# A minibinder against ribosomal protein L10

The starting design is an 81-residue minibinder that lays a helix, two strands and a loop against 50S ribosomal protein L10 from Bacilli. The structures and changes in binding described here are all computed predictions, not laboratory measurements.

Target sequence: MSKAIERKQELVNQIAEEIKASSSVLIADYRGLNVAEVTELRNNMRNEGLTFKVYKNSLVRRAMEQAGIEGLDEVLTGPNAFAFSADDAVAPARVLNDFAKTTRKLRTKSWCYRRKSSRSS

Starting binder: PSEREEMLDALEELAQAAIREAKRRGYPVELIDAELKEDGSVDIEIIPFGTDEIAPYIREMKRRIREAYEEWLREFRRRRQ

Predicted starting complex, target first:
């Protein structure tokens, strides 16, 4: 059994578990950011307790299928970064919004997966 | 392991070695994927950060990985004669 094949399957499983554990996942196109800007954004995400990762779209697609999520064909194109939030569903958008005020190169796709929950308000 | 699996593992190792060297030089790059397609071509994706700034370096990395893989493949097939 190929180590590379096993590693890819383990990564798919890991991404699926991150999705399931998250109240929200934000998808952003990071093209145009330089190294310093990406590093700053990653640090801002970390300071808010968020996970910010770059994954290959095909692996994320497989992971979302495992998690029962559909309708992502247009979103999972081009280079994407993924911000996962376990507790604060709006934190990824807040951090990206604040970052975008000083960095006009950031292009969010605005797609935000949120796990459905029963709400009474 | 099958011949294809050995080829994929070799490609992955060569790509990971190139990533380690790039990181040693200060480039914050990650290996996203290395695939061996059915038509024999190699698809390597390395682009987490600053693509405009480091794109020439990444293109050269991919070229070197492909060259090393083809050299490995030639030797691999020679041993199987």

The binder's first helix lies along the target's N-terminus, where Asp9 hydrogen-bonds to target Ser2 and Glu12 pairs with target Arg7. On the first strand, Asp33 and Glu35 form salt bridges to target Lys56, with Asp33 also reaching target Lys8. Further along, Ile47 rests on target Tyr30, and the loop residue Phe49 on target Val38 and Arg42.

Each mutant is built from the reference, the best design so far, and compared with it. Residues belong to the binder unless marked as the target's.

## The strands and the first helix

Think of I32Q/D33E as a predicted downgrade to binding. Ile32 lies against target Val54 and Lys56, beside Asp33's salt bridges. The mutant has no reliable placement, so either the more polar glutamine or the longer acid could be responsible.

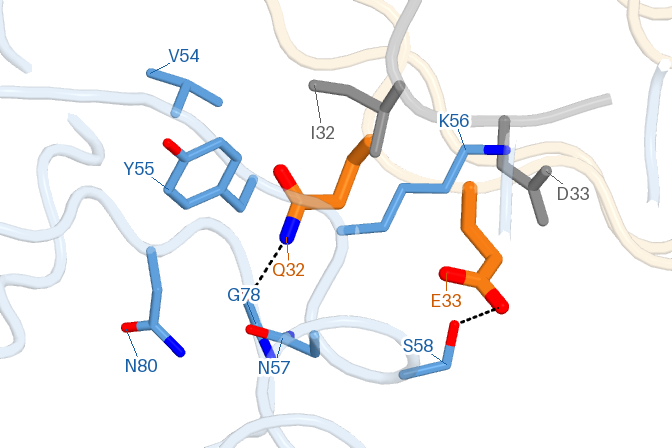
I32Q/D33E near target Val54, Tyr55 and Lys56, with old side chains in gray, new ones in orange and target residues in blue. Dashes in these pictures mark polar contacts in a single prediction; only those that persist from model to model count as bonds in the text.

Following E12V/E53K, the modelled complex shows impaired binding. Valine cannot keep Glu12's salt bridge, and lysine reverses the charge of Glu53, which hydrogen-bonds to the backbone of target Val35. Either could matter, and the new pose is uncertain.

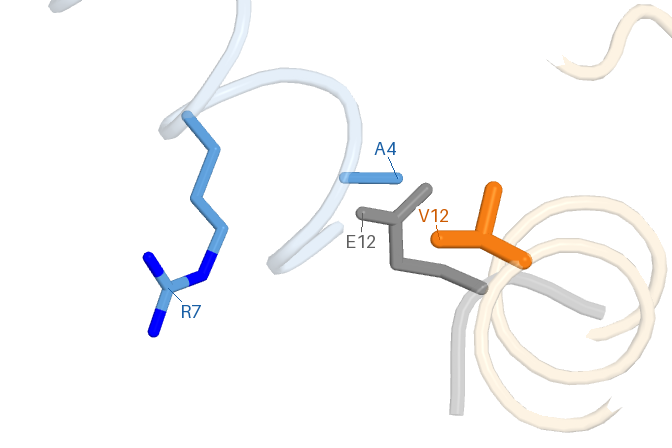
E12V beside target Ala4 and Arg7.

The E12Q/A34I/I47K/F49E mutant is predicted to bind worse than the reference. It neutralizes Glu12, enlarges Ala34 at the edge of target Lys8, and puts charges in place of Ile47 and Phe49. Lost hydrophobic packing is a plausible cause, though no dependable pose emerges to show it.

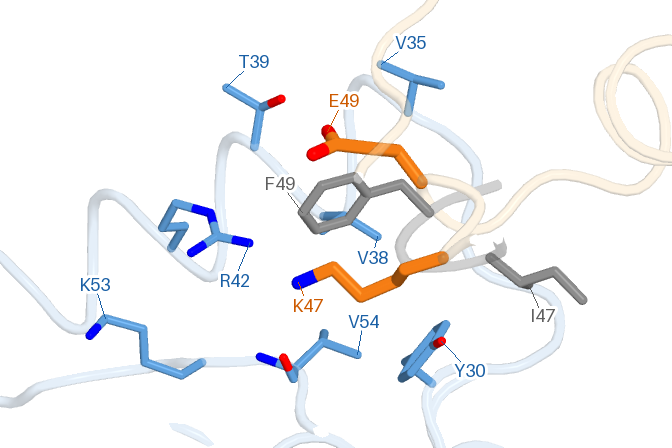
F49E and I47K laid onto the reference pose, near target Tyr30, Val38 and Arg42.

My read on E12M is probably no real difference in predicted affinity. Methionine keeps the contact with target Ala4 and gives up the salt bridge to target Arg7, while Thr51 gains a hydrogen bond to the backbone of target Gly32. The bridge seems dispensable here, or its loss is offset. The reference stays.

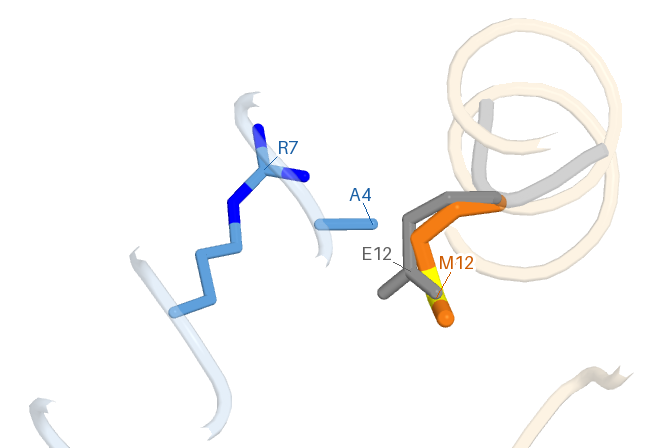
E12M beside target Ala4 and Arg7.

Think of Q16E as a step down in computed binding. Gln16 only grazes target Arg7. An acid might seem a natural partner for that arginine, yet the mutant finds no convincing pose, and the contacts do not explain why.

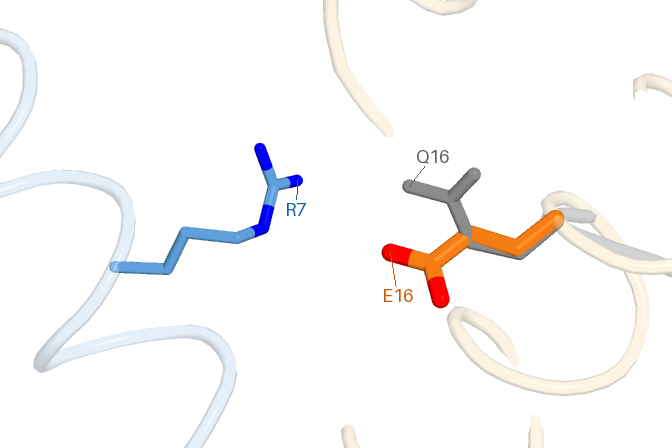
Q16E laid onto the reference pose beside target Arg7.

Following E5Q/I32V/I47V/E53K, predicted binding is weaker. Both valines shorten side chains that lie on the target, Glu5 loses its charge beside target Met1 and Ser2, and Glu53 is again reversed. With the pose unresolved, I cannot separate these effects.

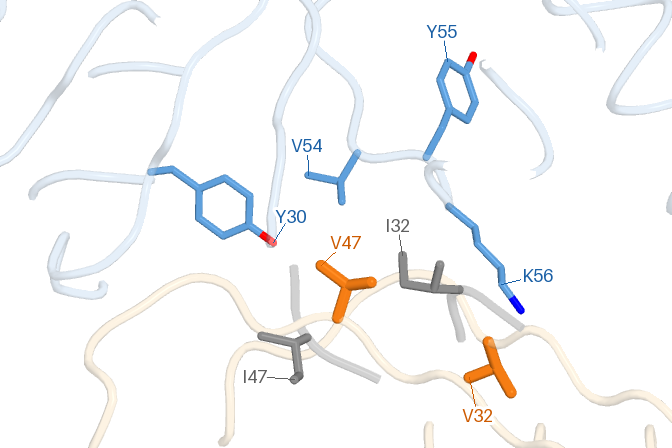
I32V and I47V near target Tyr30, Val54 and Lys56.

## The loop and the contacts around target Arg7 and Lys56

The E12D/F49W mutant is predicted to bind better and becomes the reference. Asp12 keeps the contacts Glu12 made. Trp49 still touches target Val38 and Arg42, but also reaches target Phe52, Lys53, Val54 and Ala81. The larger ring probably fills this largely nonpolar patch more completely, although neither mutation is tested alone.

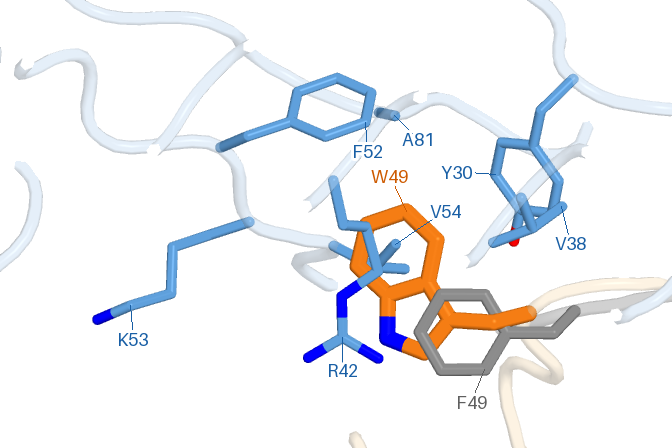
F49W among target Val38, Arg42, Phe52, Lys53, Val54 and Ala81.

My read on Q16E in this new background is a large loss of predicted affinity. Gln16 now rests against target Arg7, and the similarly sized glutamate again leaves the binder without a clear placement. That suggests the neutral amide matters, for reasons the contacts do not reveal.

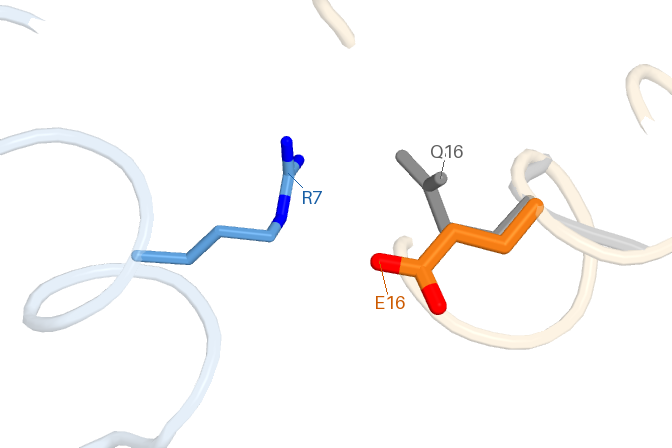
Q16E overlaid on the reference pose, next to target Arg7.

Think of E5M/Q16E/I32E/E45L as a severe downgrade to modelled binding. In the reference, Ile32 lies on target Tyr55 and Lys56, and Glu45 pairs with that lysine. The mutant charges the first and strips the charge from the second, but Q16E alone could account for the loss and the uncertain pose.

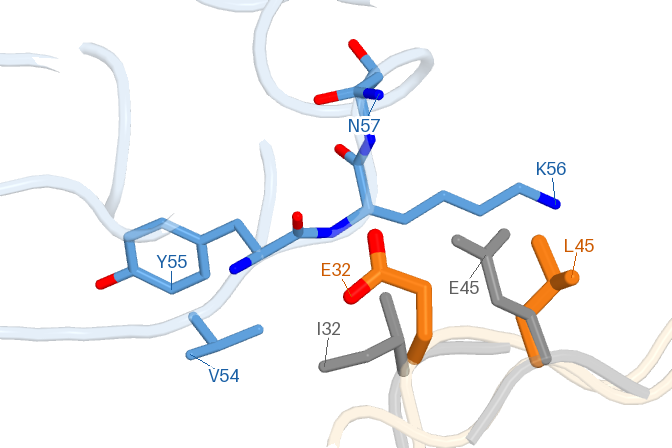
I32E and E45L laid onto the reference pose near target Tyr55 and Lys56.

## The target's N-terminus and the neighbouring surface

Following L8E/D9N/I47L/W49F, computed binding is greatly impaired. Leu8, against target Ile5, becomes charged, Asp9 becomes neutral, and Ile47 changes shape over target Tyr30 and Val54. Returning to phenylalanine presumably sacrifices tryptophan's reach as well, but there is no trustworthy pose to check.

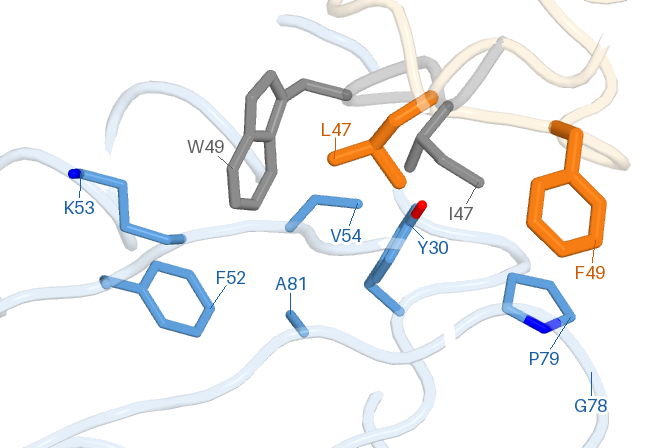
W49F and I47L laid onto the reference pose near target Tyr30, Phe52 and Val54.

The D9G mutant is predicted to bind far worse than the reference. Asp9 hydrogen-bonds to target Ser2 and to the backbone of target Lys3 and Ala4, at the start of a helix. A carboxylate suits the exposed amides at such a helix end. Glycine cannot supply that cap, which may be why the binder no longer settles into a definite position.

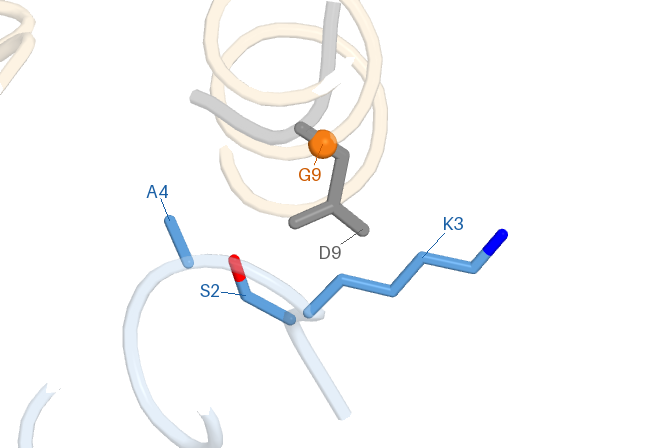
D9G beside target Ser2, Lys3 and Ala4.

My read on L8I/E35H/E45D/E53P is probably a loss in affinity, as modelled. In the reference, Leu8 touches target Ile5, Glu35 and Glu45 both pair with target Lys56, and Glu53 holds the backbone of target Val35. None of the replacements keeps a stable contact, so the cost may be spread across the interface.

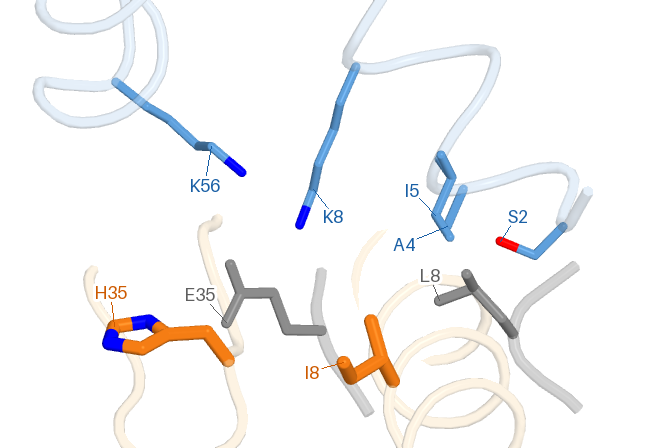
E35H and L8I near target Ile5, Lys8 and Lys56.

Think of Q16E/W49E as a major predicted downgrade. Glutamate seems a poor substitute for an indole lying against target Val38, Phe52 and Val54. However, the pose is unreliable and Q16E is already costly, so W49E's share is unknown.

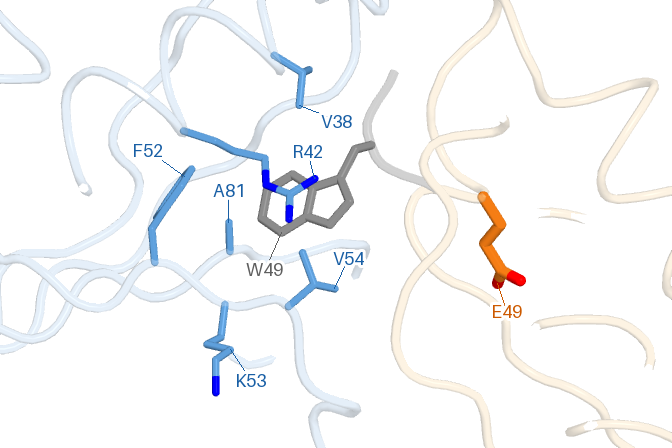
W49E laid onto the reference pose among target Val38, Arg42, Phe52 and Val54.

Following E5D/D33G, the complex shows weaker computed binding. Asp5 still touches target Ser2, whereas Gly33 loses the salt bridges to target Lys8 and Lys56. That points to position 33 as the likelier cause, and glycine may also loosen the strand.

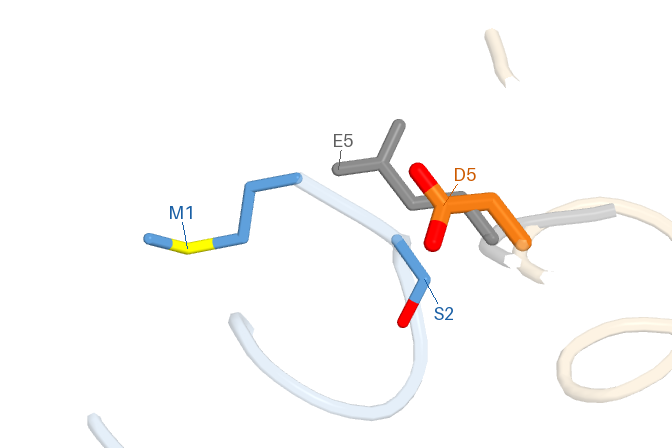
E5D beside target Met1 and Ser2.

## Along the strands and back to the helix

The P48S mutant is predicted to bind far better and becomes the reference, keeping E12D/F49W. Like proline, serine only brushes target Tyr30, so direct contact does not explain the gain. Elsewhere, Leu31 settles onto target Val54 and Tyr55, Trp49 trades target Arg42 for target Leu33, and Glu35 loses its bridge to target Lys56. Removing proline frees the backbone and restores an amide hydrogen, which may let the strands seat differently.

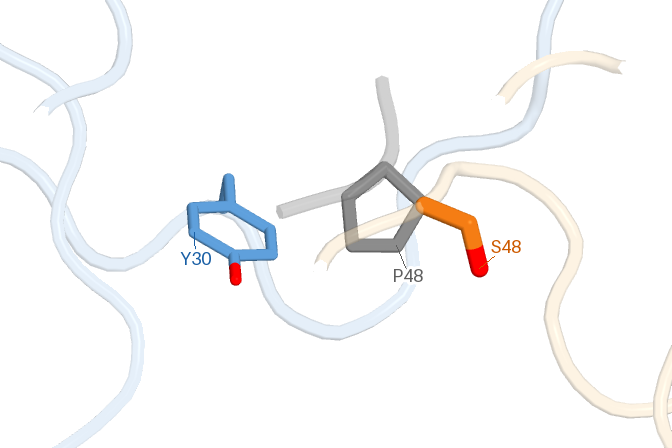
P48S beside target Tyr30.

My read on D12S/Q16M/D33N/E45L is a steep fall in expected affinity. It removes acids that pair with target Arg7, Lys8 and Lys56, and replaces the glutamine resting on that arginine. No firm pose results, plausibly because the binder no longer complements this basic surface.

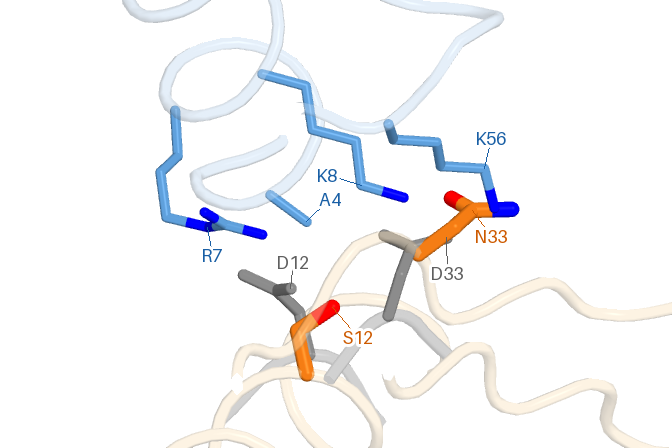
D33N and D12S laid onto the reference pose near target Arg7, Lys8 and Lys56.

Think of M7E/L31Q/I32V/E45D as a predicted upgrade, carried forward as the reference. Gln31 exchanges leucine's packing for a hydrogen bond to the backbone of target Val54 and a contact with target Leu11. Asp45 keeps the bridge to target Lys56, Val32 just grazes target Arg7, and position 7 still makes no lasting contact. Ile47 also shifts from target Tyr30 toward target Tyr55 and Lys56. The new hydrogen bond is an attractive explanation, but no mutant isolates it.

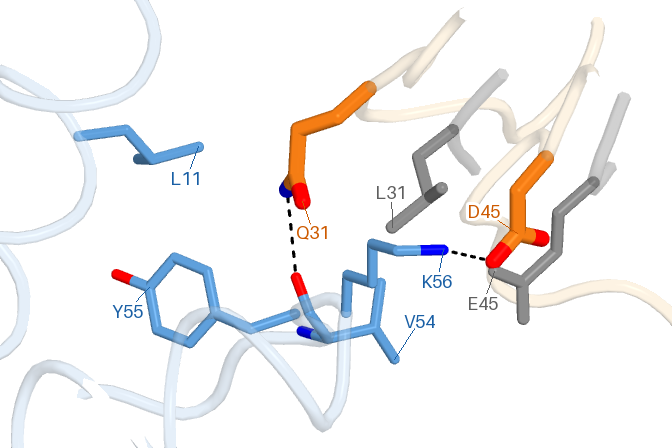
L31Q and E45D near target Leu11, Val54 and Lys56.

Following D9E, modelled binding is impaired and the reference stays. Glutamate makes the same contacts with target Ser2, Lys3 and Ala4, but Glu5 comes away from target Ser2. The extra methylene may preserve the cap only by nudging the binder's helix aside.

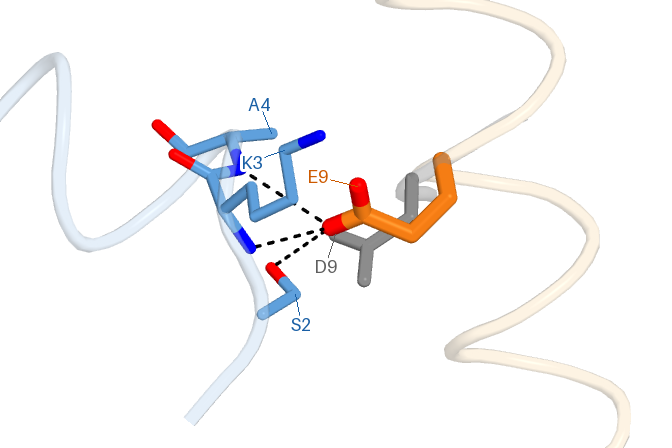
D9E beside target Ser2, Lys3 and Ala4.

## The whole interface

The best design carries M7E/E12D/L31Q/I32V/E45D/P48S/F49W. It is predicted to bind far better than the start, with a confidently modelled interface.

Final binder: PSEREEELDALDELAQAAIREAKRRGYPVEQVDAELKEDGSVDIDIISWGTDEIAPYIREMKRRIREAYEEWLREFRRRRQ

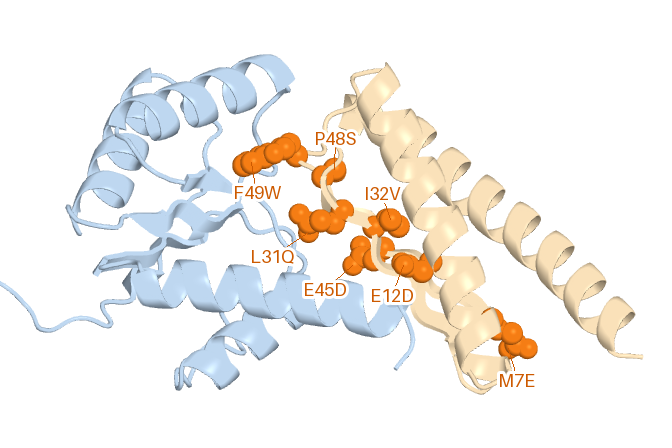
The final complex, with the target in pale blue, the binder in pale orange and side chains that differ from the start as orange spheres.

At the target's N-terminal helix, the predictions favor aspartate at position 9, over both glycine and the longer glutamate. Beside target Arg7, they favor glutamine over glutamate at 16. Position 12 is more forgiving: it ends as aspartate, but methionine is tolerated in the starting design.

Along the strands, the favored design presents Asp33 to target Lys8 and Lys56, Asp45 to target Lys56, and Gln31 to the backbone of target Val54. Hydrophobic Ile47 covers target Val54, Tyr55 and Lys56. Serine is strongly preferred to proline at 48, and in the final model its backbone hydrogen-bonds to target Tyr30. Next to it, the large aromatic Trp49 spans the patch around target Val38, Phe52 and Ala81.

The clearest things to avoid are D9G, D9E, Q16E and proline at 48. Less directly, since the evidence comes from combined mutations, the predictions also disfavor removing the acids at 33 and 45 or placing charges at 47 and 49.